Side-chain replacements in a minibinder for a DUF6950 protein

The target was the DUF6950 domain-containing protein of Paracoccus methylarcula.

Target sequence: MRIIMTEVGDYIRATWGAHWQYGVVDCTMWPADWCVLAWGFDPAAAFRGAYADADGARDLIGGDMLVPLIDGEIGAYRRETAREGDVGVIRIAGLQVGAIRHLEKWAFRKPFGVGIVKLDAIAVWGV

Starting binder sequence: MSAKEQFQKVIDKALGDPKIEMILIEQDEDGNIKRLEIIDENGKKYIYKYDKKKGKLKLSVIN

All structures and binding outcomes below were predicted by computer, and none was measured.

The starting binder served as the initial working design. The first replacement, L15V, altered a helix leucine that lay against target H102 and I116, with its backbone hydrogen-bonded to target K105. It tended to leave predicted binding alone. Valine kept the hydrogen bond and I116 while trading H102 for L103, suggesting that a smaller hydrophobic group sufficed.

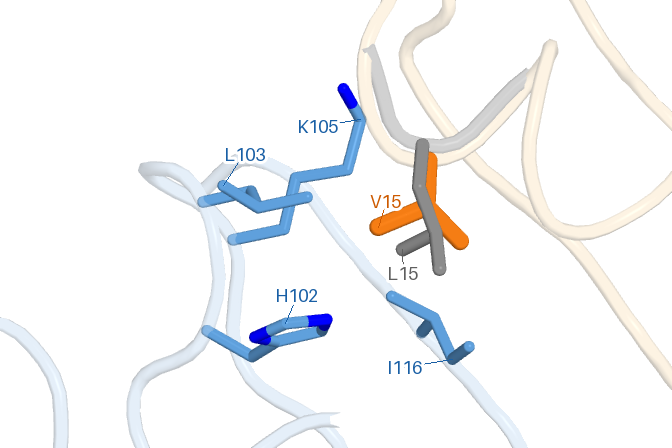
L15V near target H102, L103, K105 and I116, with the old side chain gray, the new one orange and target residues blue. Only one of the repeated predictions is pictured each time, with dashes for its possible hydrogen bonds; the text follows the consensus of the predictions, so the two can differ.

E29N changed a loop glutamate that grazed target H19. Given this replacement, the variant was expected to equal the working design. Asparagine brushed target H19 and F112, so the acidic charge probably mattered little.

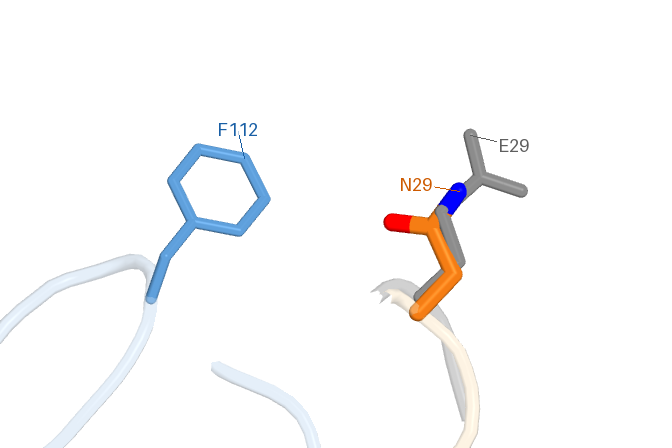
E29N beside target F112.

L15H was paired with E21Q. L15 had contacted target H102, K105 and I116, while E21, in the binder's first strand, lay against target K118 and shared backbone hydrogen bonding with it. Predicted affinity was retained. H15 added contact with target L103 and a hydrogen bond to the H102 backbone, and Q21 preserved the glutamate's contacts. Both sites appeared to accept neutral polar residues.

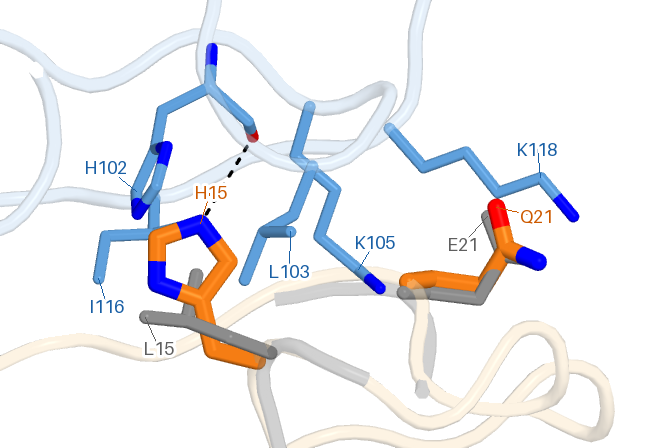
L15H and E21Q with target H102, L103, K105, I116 and K118.

I25F and Q27M both fell in the first strand. I25 rested on target W16 and V114, pairing with the V114 backbone. Q27 paired with the target F112 backbone, touched G113 and hydrogen-bonded to the W16 backbone. When both were introduced, modelled binding was essentially unchanged. F25 also reached target I116, which binder I23 no longer packed against. M27 lost the bond to W16 but, along with binder K4, leaned on that residue. New nonpolar contact may have offset the losses.

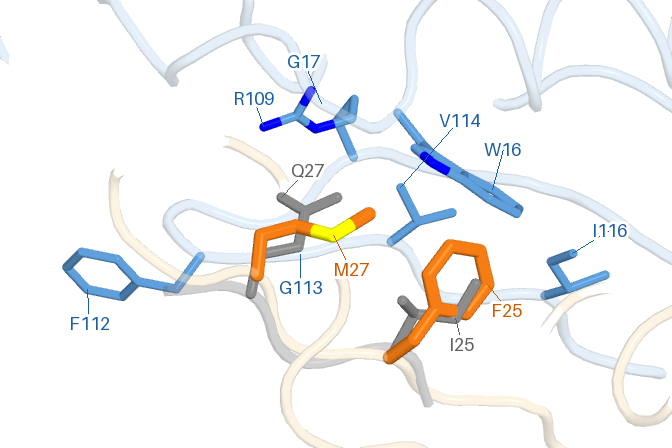
I25F and Q27M among target W16, G17, R109, F112, G113, V114 and I116.

D17W and L24T came next. The backbone of loop residue D17 hydrogen-bonded to target K105, and strand residue L24 lightly touched target K110, V114 and G115. The binder was predicted to underperform the working design by a wide margin. T24 remained marginal, neither W17 nor L15 held a backbone bond to K105, and I23 lost its packing with target I116. The bulky tryptophan may have distorted the loop, although the two effects were not separated.

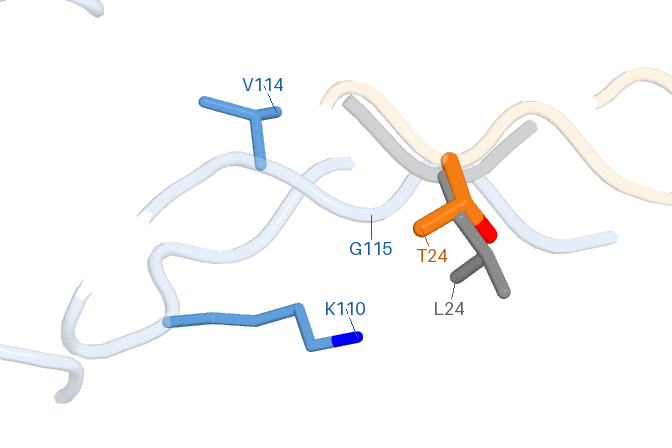
L24T near target K110, V114 and G115.

I25Y and E29R replaced the isoleucine lying on target W16 and V114 and the glutamate skirting target H19. Together they yielded a much looser predicted binder. Y25 kept the isoleucine's contacts and R29 gained a backbone hydrogen bond to H19, so the contacts offered no explanation.

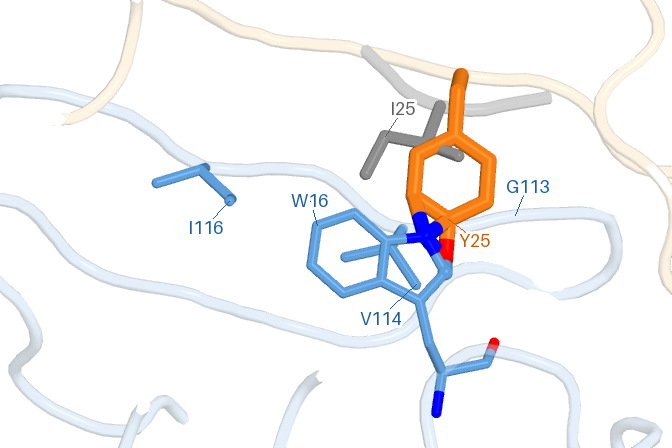
I25Y with target W16, G113, V114 and I116.

I23Y altered a strand residue that met target I116 through both its side chain and its backbone. This worsened predicted binding greatly. The complex could not be modelled with confidence, possibly because tyrosine was too large for the site.

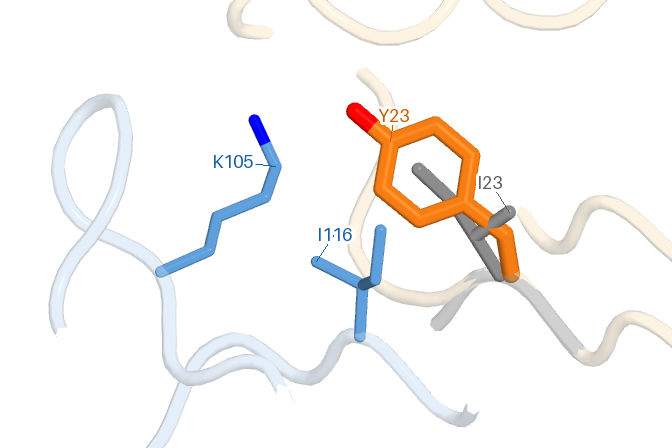
I23Y near target K105 and I116.

K4R changed a helix lysine with no steady target contact, and L15Q accompanied it at the site facing target H102, K105 and I116. The variant was expected to match the working design. R4 only grazed target R13 and W16, while Q15 kept the leucine's contacts and added L103. Position 15 again seemed permissive, perhaps because every residue tried there preserved the backbone bond to K105.

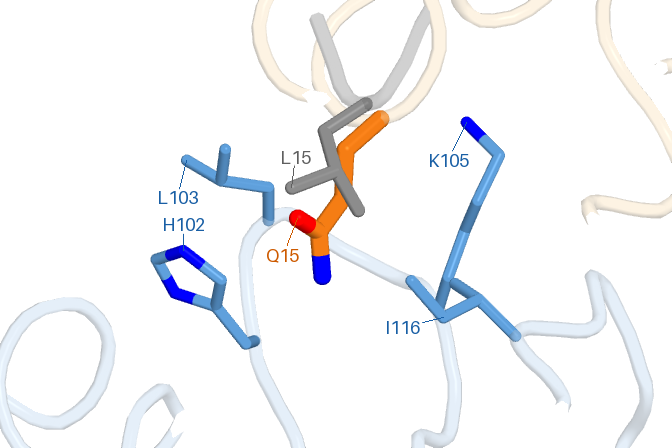
L15Q with target H102, L103, K105 and I116.

Q8R was combined with I23F. Helix residue Q8 had slight contact with target R13 and W16, and I23 sat against target I116. Predicted affinity diminished sharply. R8 brought a positive charge close to R13, whereas F23 retained the contacts with I116. Repulsion, crowding by the ring, or both could have been responsible.

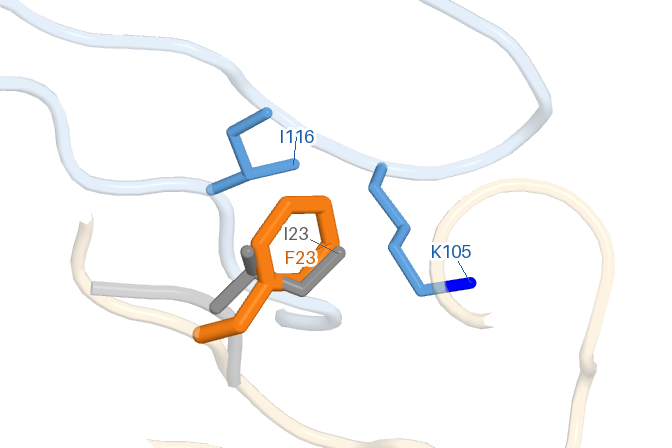
I23F near target K105 and I116.

K4F and E26Y replaced a lysine without a lasting target partner and a strand glutamate that brushed target F112. With both introduced, modelled binding was weakened. F4 and Q27 packed against target W16, Y26 skimmed target K110 and F112, and the I25 backbone bonded to K110. However, binder D12 lost its salt bridge to target R13, and I23 its packing with target I116. These losses may have outweighed the gains.

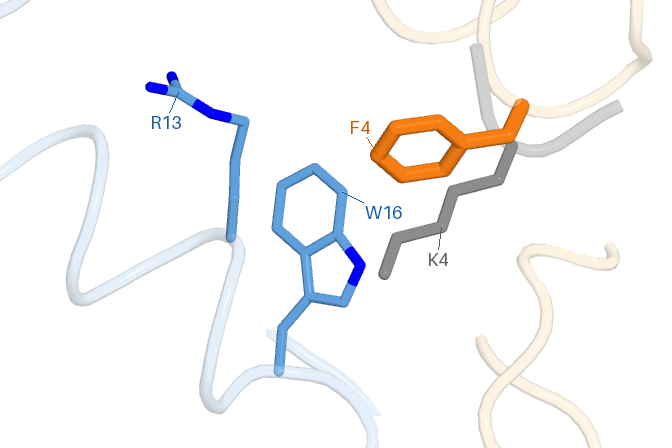
K4F beside target R13 and W16.

P18W changed a loop proline whose backbone hydrogen-bonded to target K118, while Q27Y changed the glutamine engaging target W16, F112 and G113. The binder was predicted to perform like the working design. The hydrogen bonds persisted at both sites, and Y27 spread across target W16, G17, F112, G113 and V114. There seemed to be room for both rings, though the wider contact brought no net benefit.

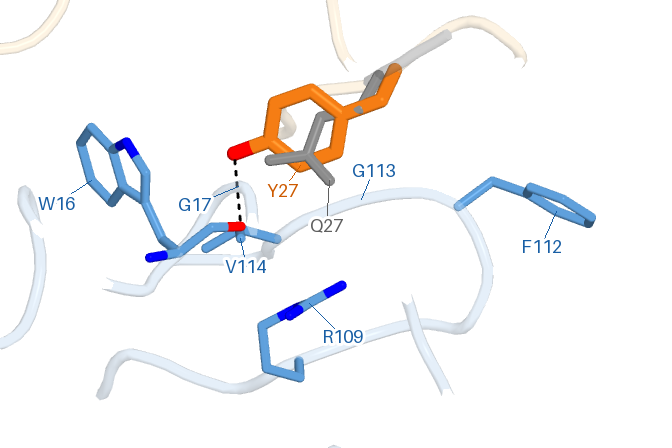
Q27Y among target W16, G17, R109, F112, G113 and V114.

L24E put an acid in place of the leucine loosely adjoining target K110, V114 and G115. It yielded a binder of equivalent predicted strength. E24 formed a salt bridge with K110, whose value may have been cancelled by the cost of drawing the charges out of water.

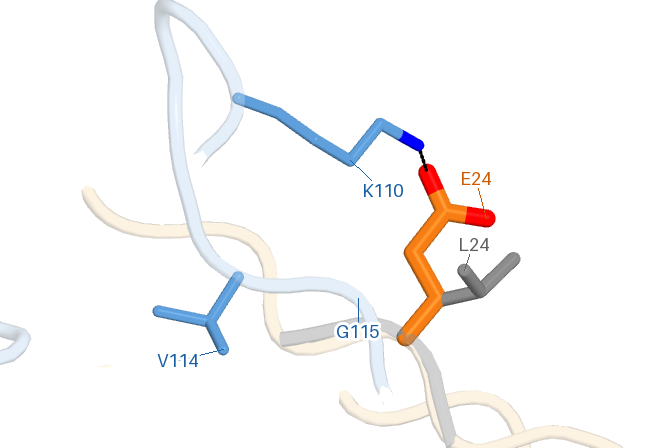
L24E near target K110, V114 and G115.

I23F was then made alone, at the isoleucine facing target I116. It markedly worsened predicted binding. Phenylalanine preserved both the packing and the backbone pairing, so the contacts did not reveal the cause, but the similar result with tyrosine suggested that a ring fitted poorly. This replacement was enough for a large loss without Q8R.

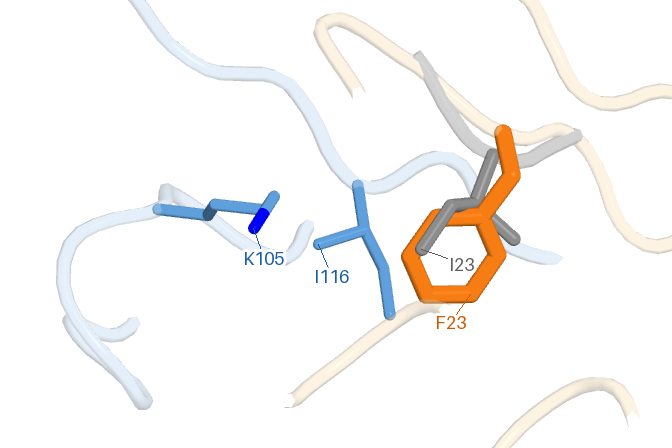
I23F with target K105 and I116.

D12H replaced the helix aspartate that formed a salt bridge with target R13. The variant was expected to fall far short of the working design. H12 found no steady partner, and binder I23 lost its packing with target I116. The charge pair had probably helped to seat the helix.

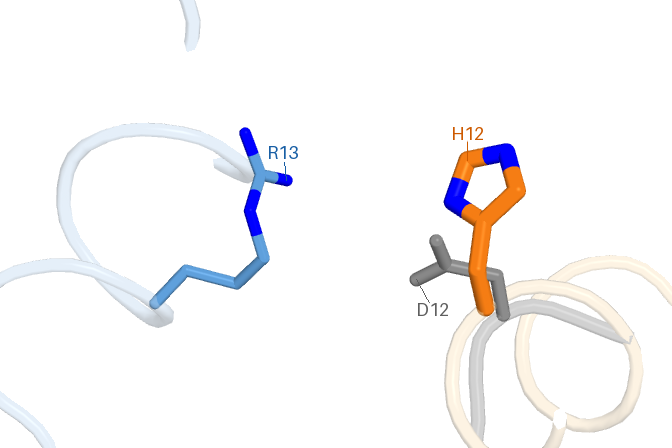
D12H beside target R13.

I23V shortened the side chain lying against target I116 by one carbon. Predicted affinity diminished, though less than with the aromatic residues. V23 still packed and paired with I116, but binder L15 lost contact with target H102. With larger and smaller residues both disfavored, the site appeared to need a close fit.

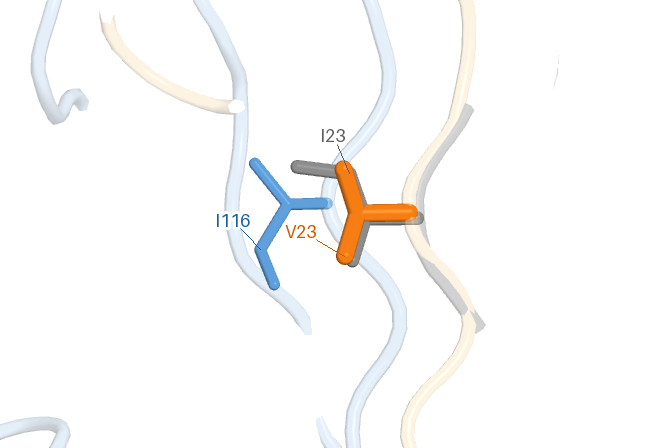
I23V beside target I116.

E29S shortened the loop residue at the fringe of target H19. When it was introduced, modelled binding hardly changed. Serine touched H19 just as lightly, consistent with a peripheral side chain.

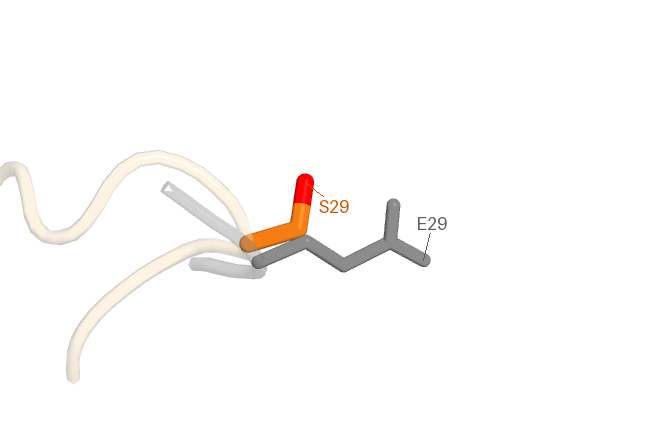
E29S, with no target residue close enough to be drawn.

E26N replaced the strand glutamate that grazed target F112. The binder was predicted to outperform the working design and took its place. N26 hydrogen-bonded to target K110, as did the I25 backbone, and Q27 gained a bond to the target G113 backbone. The short amide probably helped the strand settle against the target, an advantage not seen in the design carrying tyrosine here.

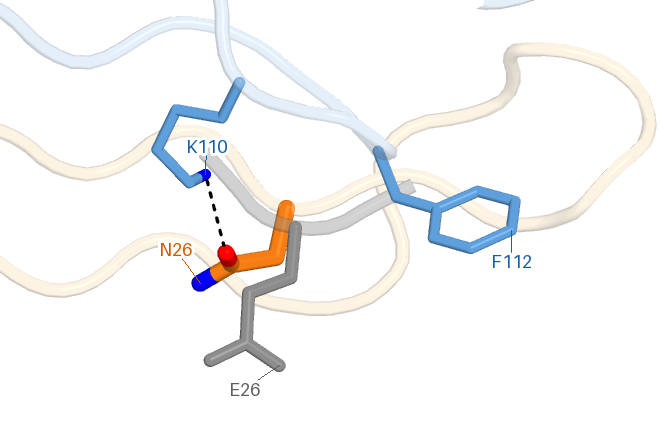
E26N with target K110 and F112.

M22L and I25Y were added to this working design. Strand residue M22 rested on target V117, while I25 lay on target W16 and V114 and made backbone bonds to V114 and K110. The pair yielded a far looser predicted binder and was discarded. L22 kept V117 and E21 gained packing with target K118, but Y25 lacked the K110 bond and Q27 lost hold of target G113. Both designs containing I25Y had fared badly, unlike the one with I25F, pointing to a poorly accommodated hydroxyl, although I25Y was never made alone.

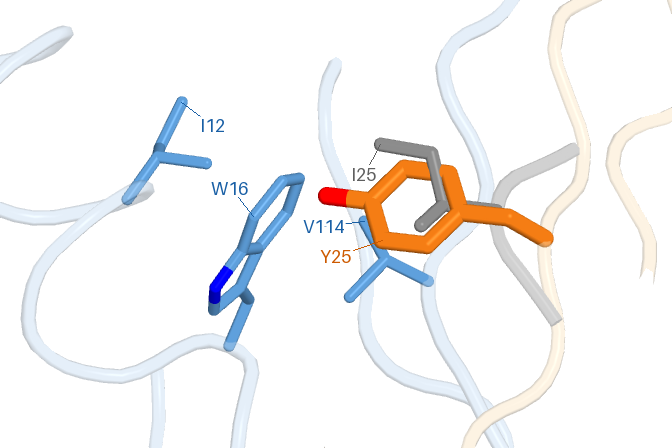
I25Y near target I12, W16 and V114.

E21L and Q27H were also made in the E26N background. There E21 held target K118 only through backbone pairing, while Q27 packed against target W16 and G113 and hydrogen-bonded to their backbones and that of F112. The pair improved predicted binding and was carried forward. L21 lay against K118, plausibly along the lysine's nonpolar stem. H27 kept the hydrogen bonds and now packed with target G17, F112 and G113. Binder K4 gained contact with W16, while I25 lost packing with target V114. Closer packing at either replaced site could account for the gain.

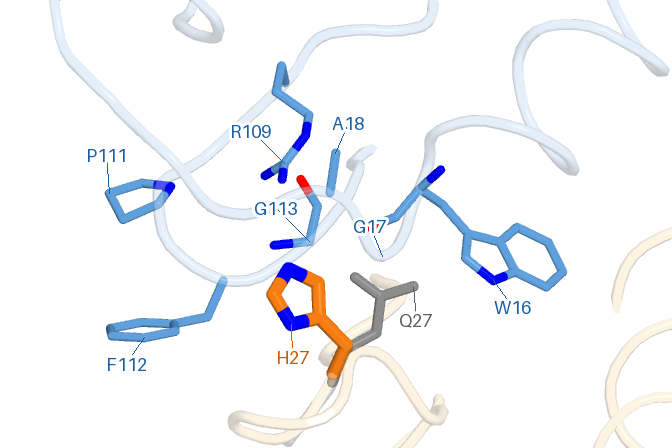
Q27H among target W16, G17, A18, R109, P111, F112 and G113.

The best design overall carried E21L, E26N and Q27H. Its interface was modelled with confidence, and it was predicted to bind better than the starting binder.

Final binder sequence: MSAKEQFQKVIDKALGDPKILMILINHDEDGNIKRLEIIDENGKKYIYKYDKKKGKLKLSVIN

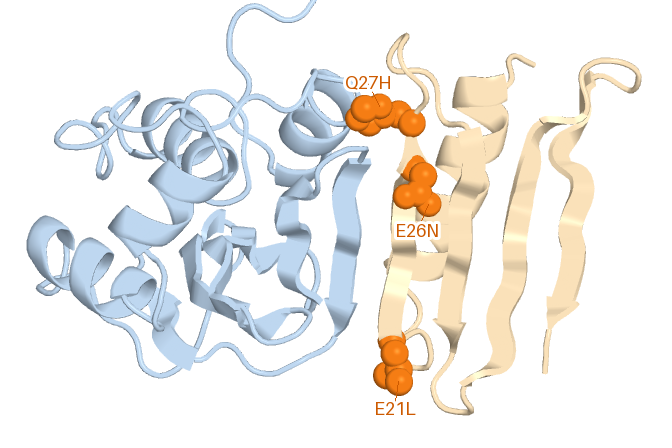
The final complex, with the target pale blue, the binder pale orange and side chains differing from the start as orange spheres.

The predictions favored a binder strand whose positions 21, 23, 25 and 27 paired with the backbone of target K118, I116, V114 and F112. Along it, they favored isoleucine at 23, a nonpolar residue at 25 against target W16, and asparagine at 26 to hydrogen-bond with target K110. Leucine at 21 and histidine at 27 were favored as a pair. Outside the strand, they supported retaining the backbone bonds from binder positions 15 and 17 to target K105, as well as D12, although its salt bridge to target R13 was not evident in the final model. Position 15 accepted varied side chains, and 29 accepted small polar ones.

The predictions argued against aromatic residues or valine at 23, histidine at 12 and, less certainly, tyrosine at 25. The combinations D17W with L24T and K4F with E26Y were also disfavored. Extra contacts alone often brought no predicted gain, and the favored changes added hydrogen bonds or packing while preserving the strand pairing.